# Minibinder variants against an Rrf2 family transcriptional regulator

The target was an Rrf2 family transcriptional regulator from Lachnospiraceae.

Target sequence: MKISTKGRYGLRALVDLAVNVSGQPVPLTAIAARQRMSVNYLEQVFGQLRRGGILQSTKGAGGGYSLSRDPSCITVREILEVLEGPFCITDADRDGREDKISRAVRALLWEEIDRRTACLLEEKTLNDLIKKEADPDNAGKQVHAETDA

Starting binder sequence: GMSAEEAKKYYEKQKEEFKILKQDPENVRPVRDHLKEVKEVLDELIAQAKREPPSREMRRVIKNIKRHYKEGKKDLRRLEREKRRREQ

Predicted complex (target, then binder):
Amino acid sequence: MKISTKGRYGLRALVDLAVNVSGQPVPLTAIAARQRMSVNYLEQVFGQLRRGGILQSTKGAGGGYSLSRDPSCITVREILEVLEGPFCITDADRDGREDKISRAVRALLWEEIDRRTACLLEEKTLNDLIKKEADPDNAGKQVHAETDA
Amino acid sequence: GMSAEEAKKYYEKQKEEFKILKQDPENVRPVRDHLKEVKEVLDELIAQAKREPPSREMRRVIKNIKRHYKEGKKDLRRLEREKRRREQ
Repeated sequence: MKISTKGRYGLRALVDLAVNVSGQPVPLTAIAARQRMSVNYLEQVFGQLRRGGILQSTKGAGGGYSLSRDPSCITVREILEVLEGPFCITDADRDGREDKISRAVRALLWEEIDRRTACLLEEKTLNDLIKKEADPDNAGKQVHAETDA
Repeated sequence: GMSAEEAKKYYEKQKEEFKILKQDPENVRPVRDHLKEVKEVLDELIAQAKREPPSREMRRVIKNIKRHYKEGKKDLRRLEREKRRREQ
């Protein structure tokens, strides 16, 4: 149940886009520079998000990517399924040949954790991530050019 | 624990992602993070294999993941050098 490097970097790039879209498409070069990844890699990830119905693209000068839907309507689960493919959140020990203690631990703890995690991923939206990024405690990653006395 | 089929699918996804990542020195950080993740998974699979003798398929996948990691470290060193040259 570990989110891959692709999932993590894809999610970060998507939040970057969502924060910076303001009625205009966002160019990939700007996102790639801020997130420190190649344009080619970002285009692969965003192409996948476009095919999955999360992003739309605009060609030509002034073009780029924008959200296909309101960010409050895009769940975190949906984003991760596009980036990672279908995945099972439940613990892998499903063959039914475990001892009684392991089965009890799985039923009591691991299956409940899986259920709550699945609920969280369906409850949280891209909009929630945008609001968290905009939190004053997170703002100000901008580096000032200089500090003179 | 991971099954042999799950480990094989993991390896194939990592190999495909890495082909794109390794082509540009702007990807040094994601390449480093990718290899860190691969190493963690590899270590887990090796520990699993010591507790329970692995199938032929699992041994093959572990060998493939080991090779991916070793070659990937060479790629990372190359990318780090290329990035330093571009910044000069």

All structures and binding outcomes below were predicted by computer rather than measured.

## Variant 1

The binder was mutated from asparagine 27 to aspartate, and predicted affinity fell sharply. Asn27, in the loop between the first two helices, had packed against target Ser38 and hydrogen-bonded to its side chain and backbone. Aspartate has a similar shape but adds a charge and lacks the amide hydrogen-bond donor, which this design may not have accommodated. No reliable complex was obtained, and the starting sequence remained the working design.

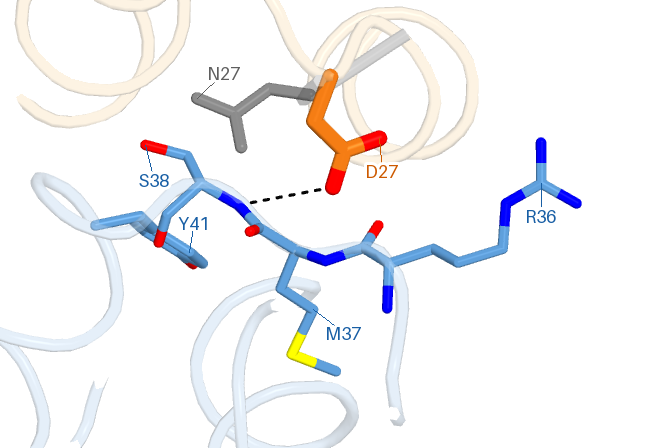
Asparagine 27 to aspartate near target Met37, Ser38 and Tyr41, with the old side chain in gray, the new one in orange and target residues in blue. Only one of the repeated predictions is pictured each time, with dashes for its possible hydrogen bonds; a bond that most other predictions lack is treated as absent in the text.

## Variant 2

Once glutamate 6 to lysine and asparagine 27 to aspartate were introduced, the modelled interaction was severely undermined. Binder Glu6, in helix 1, had only grazed target Ala92. The variant had no dependable pose and was discarded. Since Asp27 alone had done the same, the result showed only that lysine did not rescue it.

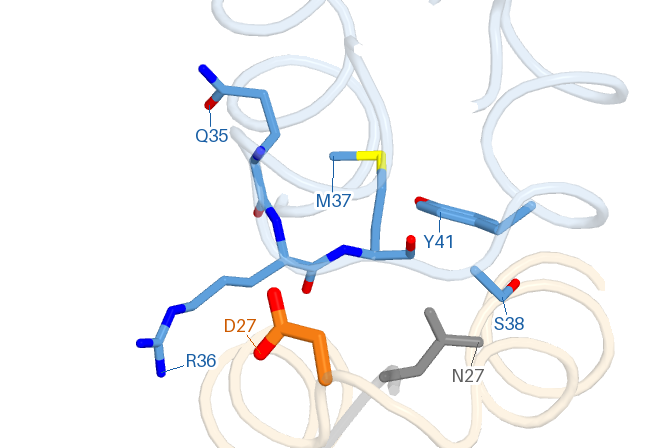
Asparagine 27 to aspartate, overlaid on the earlier pose near target Met37, Ser38 and Tyr41.

## Variant 3

Mutating glutamate 17 to leucine and proline 30 to alanine was predicted to make the binder stick far less tightly. Glu17, in helix 1, had packed against target Lys6 and Tyr41 and hydrogen-bonded to the latter, while Pro30, in helix 2, had rested on target Tyr9. Leucine cannot make that hydrogen bond, and alanine offers less packing surface. Either could have contributed, but the discarded variant yielded no trustworthy structure to examine.

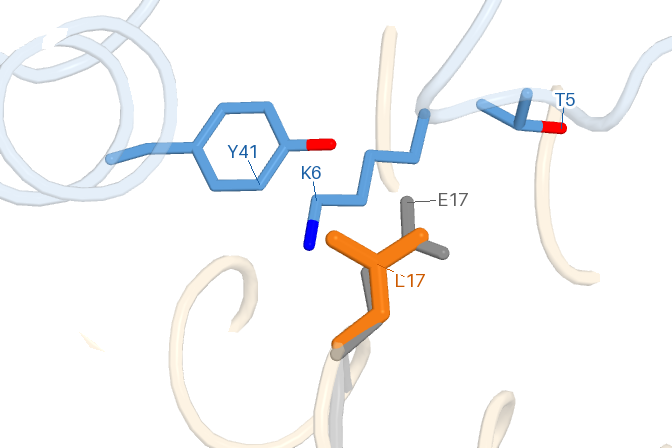
Glutamate 17 to leucine, overlaid on the earlier pose near target Thr5, Lys6 and Tyr41.

## Variant 4

Upon mutation of glutamate 17 to isoleucine and glutamate 26 to glutamine, the complex was predicted to form much less readily. Binder Glu26, in the loop, had lain against target Ser38, and glutamine preserved its size. The more drastic change, and so the likelier cause, was a nonpolar residue replacing the carboxylate beside target Lys6 and Tyr41. The binder could not be placed with confidence, and neither mutation was kept.

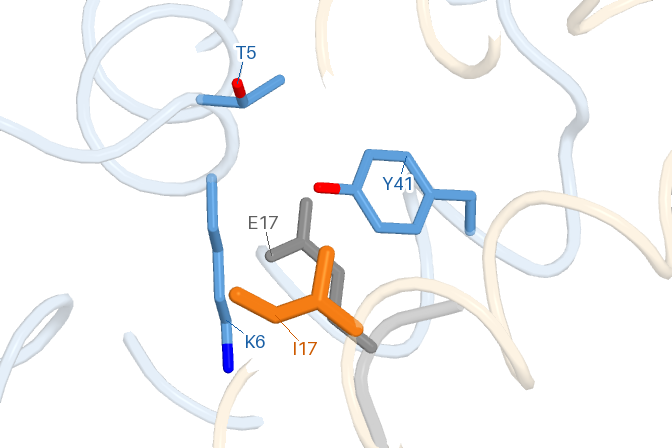
Glutamate 17 to isoleucine, overlaid on the earlier pose near target Thr5, Lys6 and Tyr41.

## Variant 5

Predicted affinity rose with histidine 34 to leucine and glutamate 37 to aspartate, both in helix 2. His34 had scarcely reached target Thr5, whereas Leu34 packed against it. Glu37 had packed on target Ser4 and hydrogen-bonded to Thr5; the shorter Asp37 gave up the Ser4 contact, still bonded to Thr5 and formed a salt bridge with target Arg8.

Elsewhere, binder Tyr10, Gln14 and Arg29 gained contacts with target Lys2, Thr5 and Tyr9, respectively, while binder Ile20 lost its packing on Tyr41. Closer nonpolar packing and the new charge pair could both have helped. This variant became the working design.

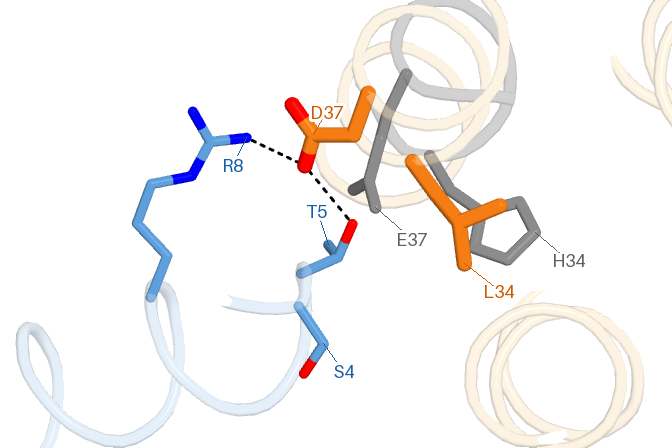
Glutamate 37 to aspartate and histidine 34 to leucine near target Ser4, Thr5 and Arg8.

## Variant 6

With glutamate 17 to leucine and glutamate 26 to aspartate in place, the computed interaction was greatly weakened. No credible pose emerged, and the variant was dropped. The loop residue beside target Ser38 kept its charge, whereas position 17 again lost its ability to hydrogen-bond to target Tyr41. That loss was common to variants 3, 4 and 6, which implicated it, although it was never tested alone.

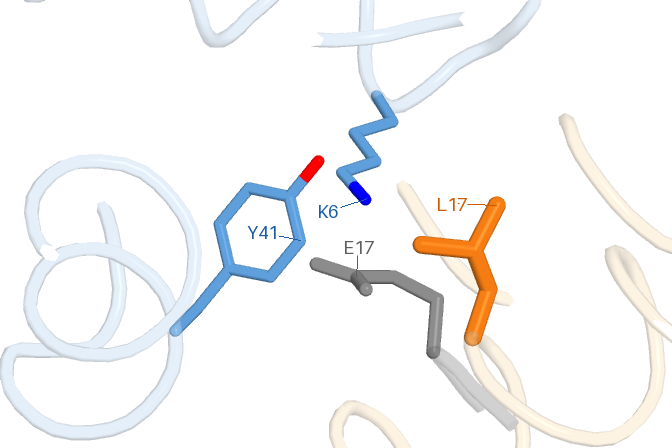
Glutamate 17 to leucine near target Lys6 and Tyr41.

## Variant 7

Glutamate 17 to aspartate made the binder stick more tightly in the prediction. Asp17 retained the packing on target Lys6 and Tyr41 and the hydrogen bond to Tyr41, and added one to the Lys6 backbone. Binder Ile20 also regained its contact with Tyr41. The site appeared to suit a carboxylate held closer to the helix, and the mutation was carried forward.

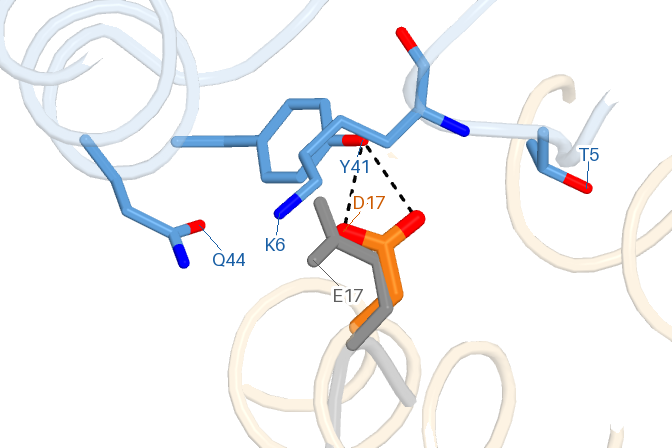
Glutamate 17 to aspartate near target Thr5, Lys6, Tyr41 and Gln44.

## Variant 8

After mutation of aspartate 24 to phenylalanine and asparagine 27 to leucine, the modelled complex formed far less readily. Both binder loop residues had contacted target Ser38. Their replacements brought nonpolar bulk to a small polar partner and removed the hydrogen-bonding amide of Asn27. This mismatch was a plausible cause, though no reliable pose was available to confirm it. The working design was unchanged.

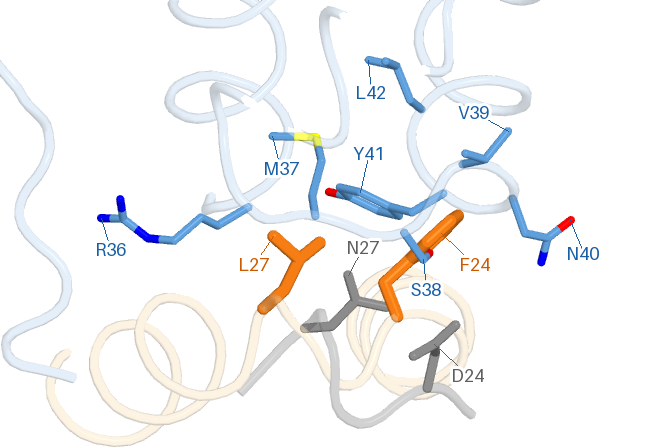
Asparagine 27 to leucine and aspartate 24 to phenylalanine, overlaid on the earlier pose near target Ser38, Asn40 and Tyr41.

## Variant 9

Predicted affinity increased with glutamate 6 to arginine and arginine 29 to proline. Binder Glu6 had been close to the like-charged target Asp91, and binder Arg29 close to target Arg12 and Arg36. The new Arg6 only brushed target Cys88 and Ala92, while Pro29 packed on Arg36 from the start of helix 2, where proline is generally well tolerated.

Binder Leu34 gained a backbone hydrogen bond to target Thr5. Binder Tyr10 and Gln14 lost packing on target Lys2 and Ser4, and binder Lys13 lost a salt bridge to target Glu84. Relief of charge repulsion may have outweighed these losses, but the contributions of the two mutations were not separated. Both entered the working design.

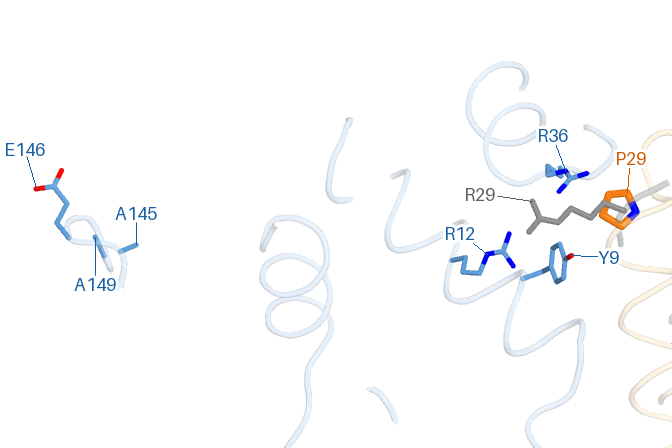
Arginine 29 to proline near target Tyr9, Arg12 and Arg36.

## Variant 10

Once aspartate 24 was changed to serine, the predicted interaction was essentially preserved. Binder Asp24 had packed on target Ser38, which the smaller serine only skimmed. That contact therefore seemed to contribute little. The working design retained aspartate.

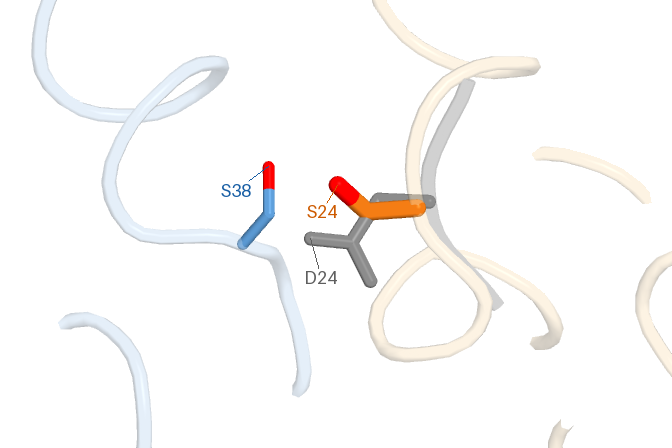
Aspartate 24 to serine near target Ser38.

## Variant 11

With asparagine 27 to aspartate and proline 30 to isoleucine, the binder was expected to stick about as tightly as before. Asp27 reproduced the packing and hydrogen bonds of Asn27 at target Ser38, and Ile30 reached beyond target Tyr9 to Met37 and Tyr41. Binder Asp17 traded its hydrogen bond to Tyr41 for one to target Gln44 and a salt bridge with Lys6, while binder Pro29 lost its packing on Arg36.

Aspartate was thus tolerated here, unlike in variant 1, perhaps because of Ile30 or the mutations already adopted. The pair was not carried forward.

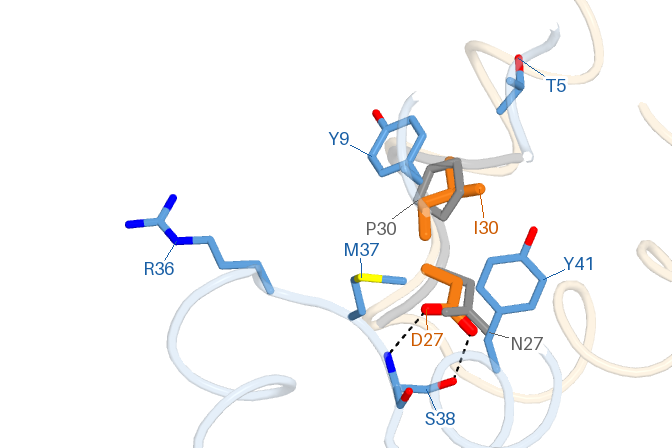
Asparagine 27 to aspartate and proline 30 to isoleucine near target Tyr9, Met37, Ser38 and Tyr41.

## Variant 12

Upon mutation of proline 29 to glutamine and aspartate 37 to glutamate, the computed complex formed less readily. Gln29 lost the packing on target Arg36 and made only marginal contact with Tyr9. Glu37 still hydrogen-bonded to target Thr5 but packed on Ser4 instead of pairing with Arg8, as it had in the starting design. Binder Asp17 also shifted from target Tyr41 toward Lys6 and Gln44. The result was consistent with the shorter acid suiting Arg8 better, although position 29 could also have been responsible. The variant was discarded.

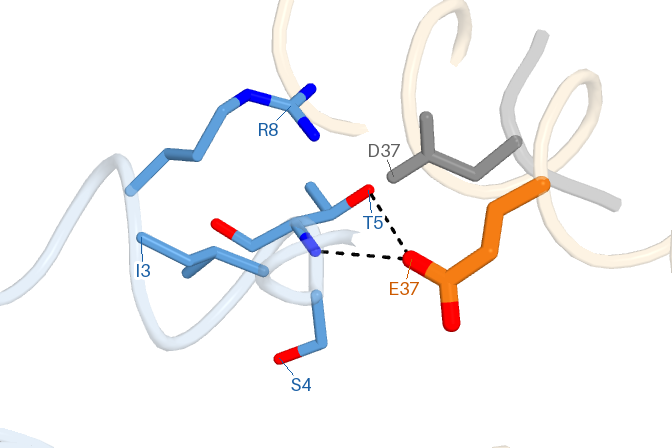
Aspartate 37 to glutamate near target Ser4, Thr5 and Arg8.

## Variant 13

Predicted affinity for the asparagine 27 to arginine variant dropped steeply. The model gave no convincing placement for the binder. A long, positively charged side chain probably could not reproduce the short-range hydrogen bonds to target Ser38, so Asn27 stayed.

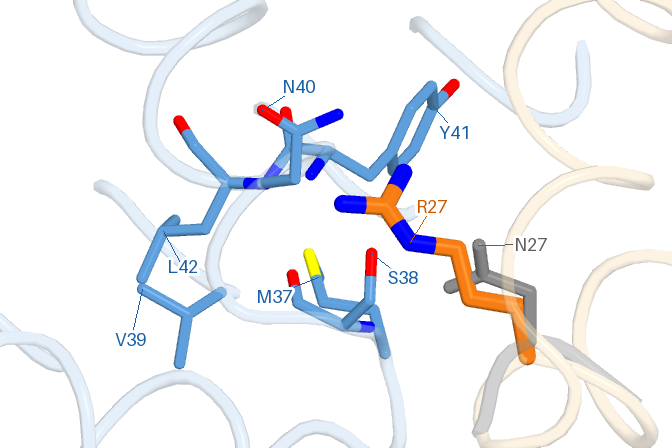
Asparagine 27 to arginine, overlaid on the earlier pose near target Ser38, Asn40 and Tyr41.

## Variant 14

Once proline 30 to isoleucine and lysine 36 to alanine were made, the modelled interaction was strongly undermined. Ile30 again packed on target Tyr9, Met37 and Tyr41, while binder position 36, in helix 2, had no persistent target contact with either side chain. Binder Asp17 left Tyr41 for target Lys6 and Gln44, Pro29 lost target Arg36, and Arg6 paired with target Asp91. Similar rearrangements had been harmless in variant 11, so the contacts did not explain the size of the decline. Neither mutation was kept.

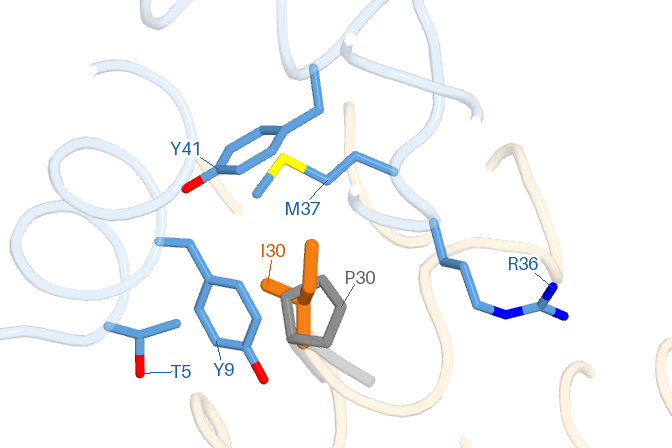
Proline 30 to isoleucine near target Tyr9, Met37 and Tyr41.

## Variant 15

Asparagine 27 to serine with proline 30 to isoleucine was predicted to loosen the binder's hold greatly. Ser27 made only glancing contact with target Ser38, without the hydrogen bonds, and Ile30 packed on target Tyr9 and Tyr41. Binder Asp17 again exchanged its Tyr41 hydrogen bond for other polar contacts, and Lys13 lost its bond to the backbone of target Glu84. This discarded variant differed from variant 11 only at position 27, suggesting that serine was too short to anchor the loop.

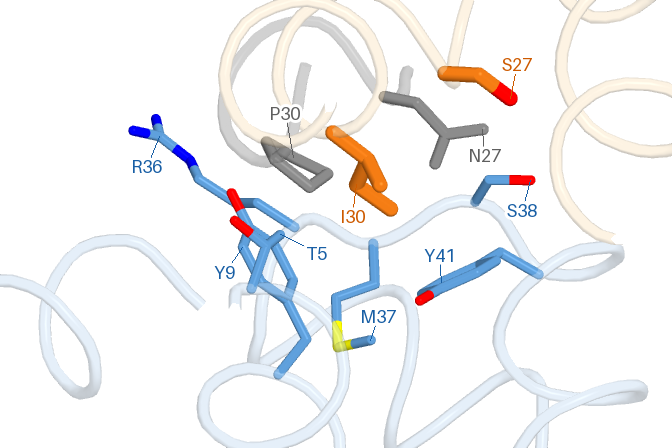
Proline 30 to isoleucine and asparagine 27 to serine near target Tyr9, Ser38 and Tyr41.

## Variant 16

Upon mutation of proline 30 to alanine and glutamate 40 to arginine, the complex was predicted to form much less readily. Ala30 still packed on target Tyr9, and binder position 40, in helix 2, remained at the fringe of target Lys2. However, the pose shifted, and binder Asn27 and Pro29 lost their packing on target Ser38 and Arg36. Losing the rigid proline or placing a positive charge near Lys2 might have displaced the binder. The working design stood.

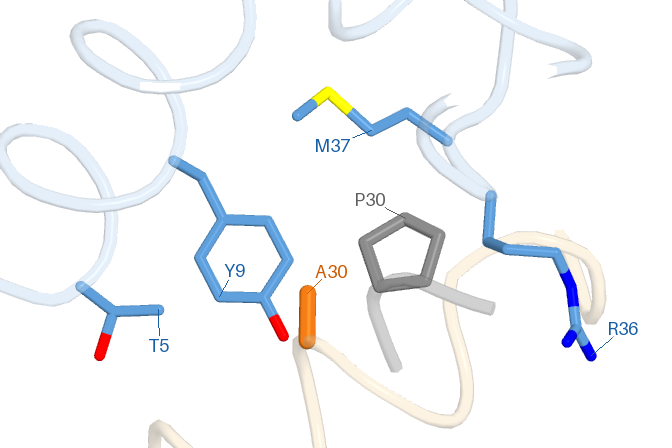
Proline 30 to alanine near target Thr5, Tyr9 and Met37.

## Variant 17

Predicted affinity stayed about the same with isoleucine 20 to valine. The smaller side chain in helix 1 still packed on target Tyr41 and Gln44, suggesting that either branched residue covered this patch adequately. Binder Tyr10, Lys13 and Gln14 gained packing on target Lys2, Glu84 and Ser4, respectively, without evident benefit. Isoleucine was retained.

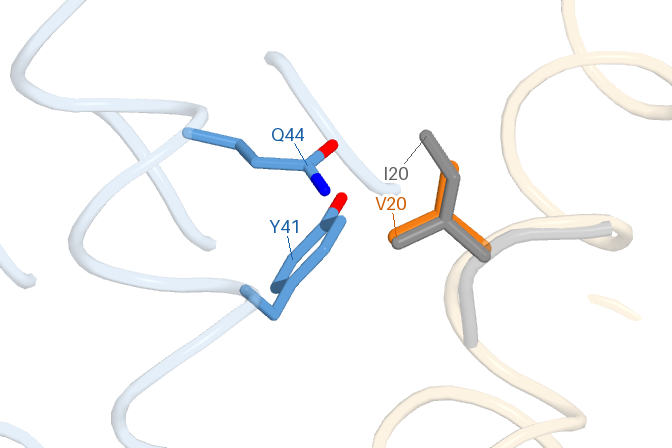
Isoleucine 20 to valine near target Tyr41 and Gln44.

## Variant 18

With glutamate 5 to arginine and proline 29 to glutamate introduced, the computed interaction was largely preserved. Binder position 5, in helix 1, went from no stable contact to a faint one with target Asp91. Glu29 kept the packing on target Arg36 and added a salt bridge. The pose shifted, helix 1 gained contacts, and binder Leu34 lost its backbone hydrogen bond to target Thr5. These changes may have offset one another, and the variant was not adopted.

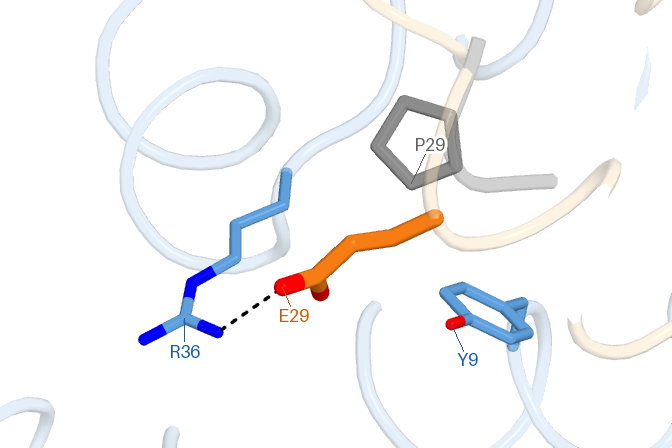
Proline 29 to glutamate near target Tyr9 and Arg36.

## Variant 19

Glutamate 26 to lysine with glutamate 44 to isoleucine left the binder sticking about as tightly in the prediction. Lys26 packed on target Ser38 despite the reversed charge. In helix 2, Ile44 lost the salt bridge that binder Glu44 had made with target Lys2. Neither acid appeared essential, and the working design was unchanged.

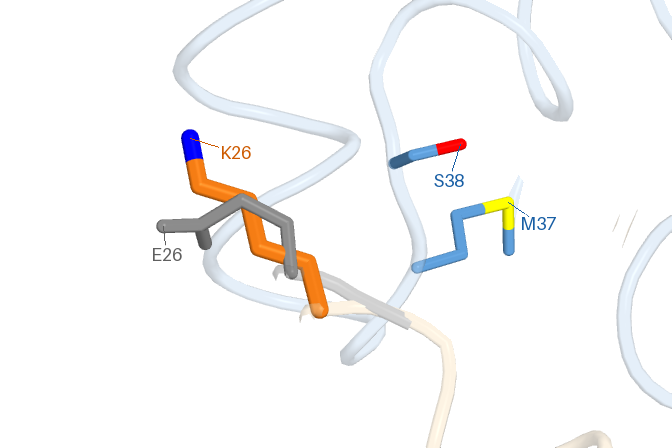
Glutamate 26 to lysine near target Met37 and Ser38.

## Final design and target preferences

The best design was variant 9, with a confidently modelled interface and far stronger predicted binding than the starting binder. It carried glutamate 6 to arginine, glutamate 17 to aspartate, arginine 29 to proline, histidine 34 to leucine and glutamate 37 to aspartate.

Final binder sequence: GMSAERAKKYYEKQKEDFKILKQDPENVPPVRDLLKDVKEVLDELIAQAKREPPSREMRRVIKNIKRHYKEGKKDLRRLEREKRRREQ

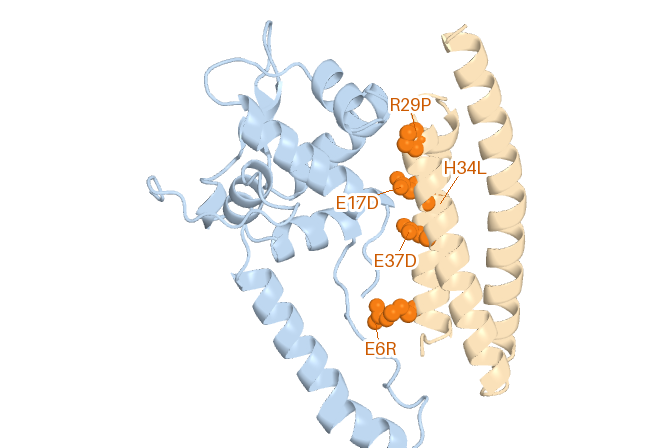
The final complex, with the target in pale blue, the binder in pale orange and the side chains that differ from the start as orange spheres.

The predictions favored short polar side chains at the binder's main anchors: Asp17 against target Lys6 and Tyr41, Asn27 against target Ser38, and Asp37 against target Thr5 and Arg8. Nonpolar packing surrounded them, with Leu34 on Thr5, Pro30 and Asp33 resting on Tyr9 (the latter also hydrogen-bonded), and Leu21 and a branched residue at position 20 on Tyr41. Proline or glutamate suited position 29 beside target Arg36, while positions 24, 26 and 44 tolerated some change.

The predictions argued against nonpolar residues at position 17 and against arginine, serine or leucine at position 27, where aspartate was tolerated in only one context. No variant that replaced Pro30 improved on the working design. They also favored avoiding like charges near target Arg12, Arg36 and Asp91. Because many mutations were tested only in pairs, the best-supported individual preferences were aspartate at position 17 and asparagine at position 27.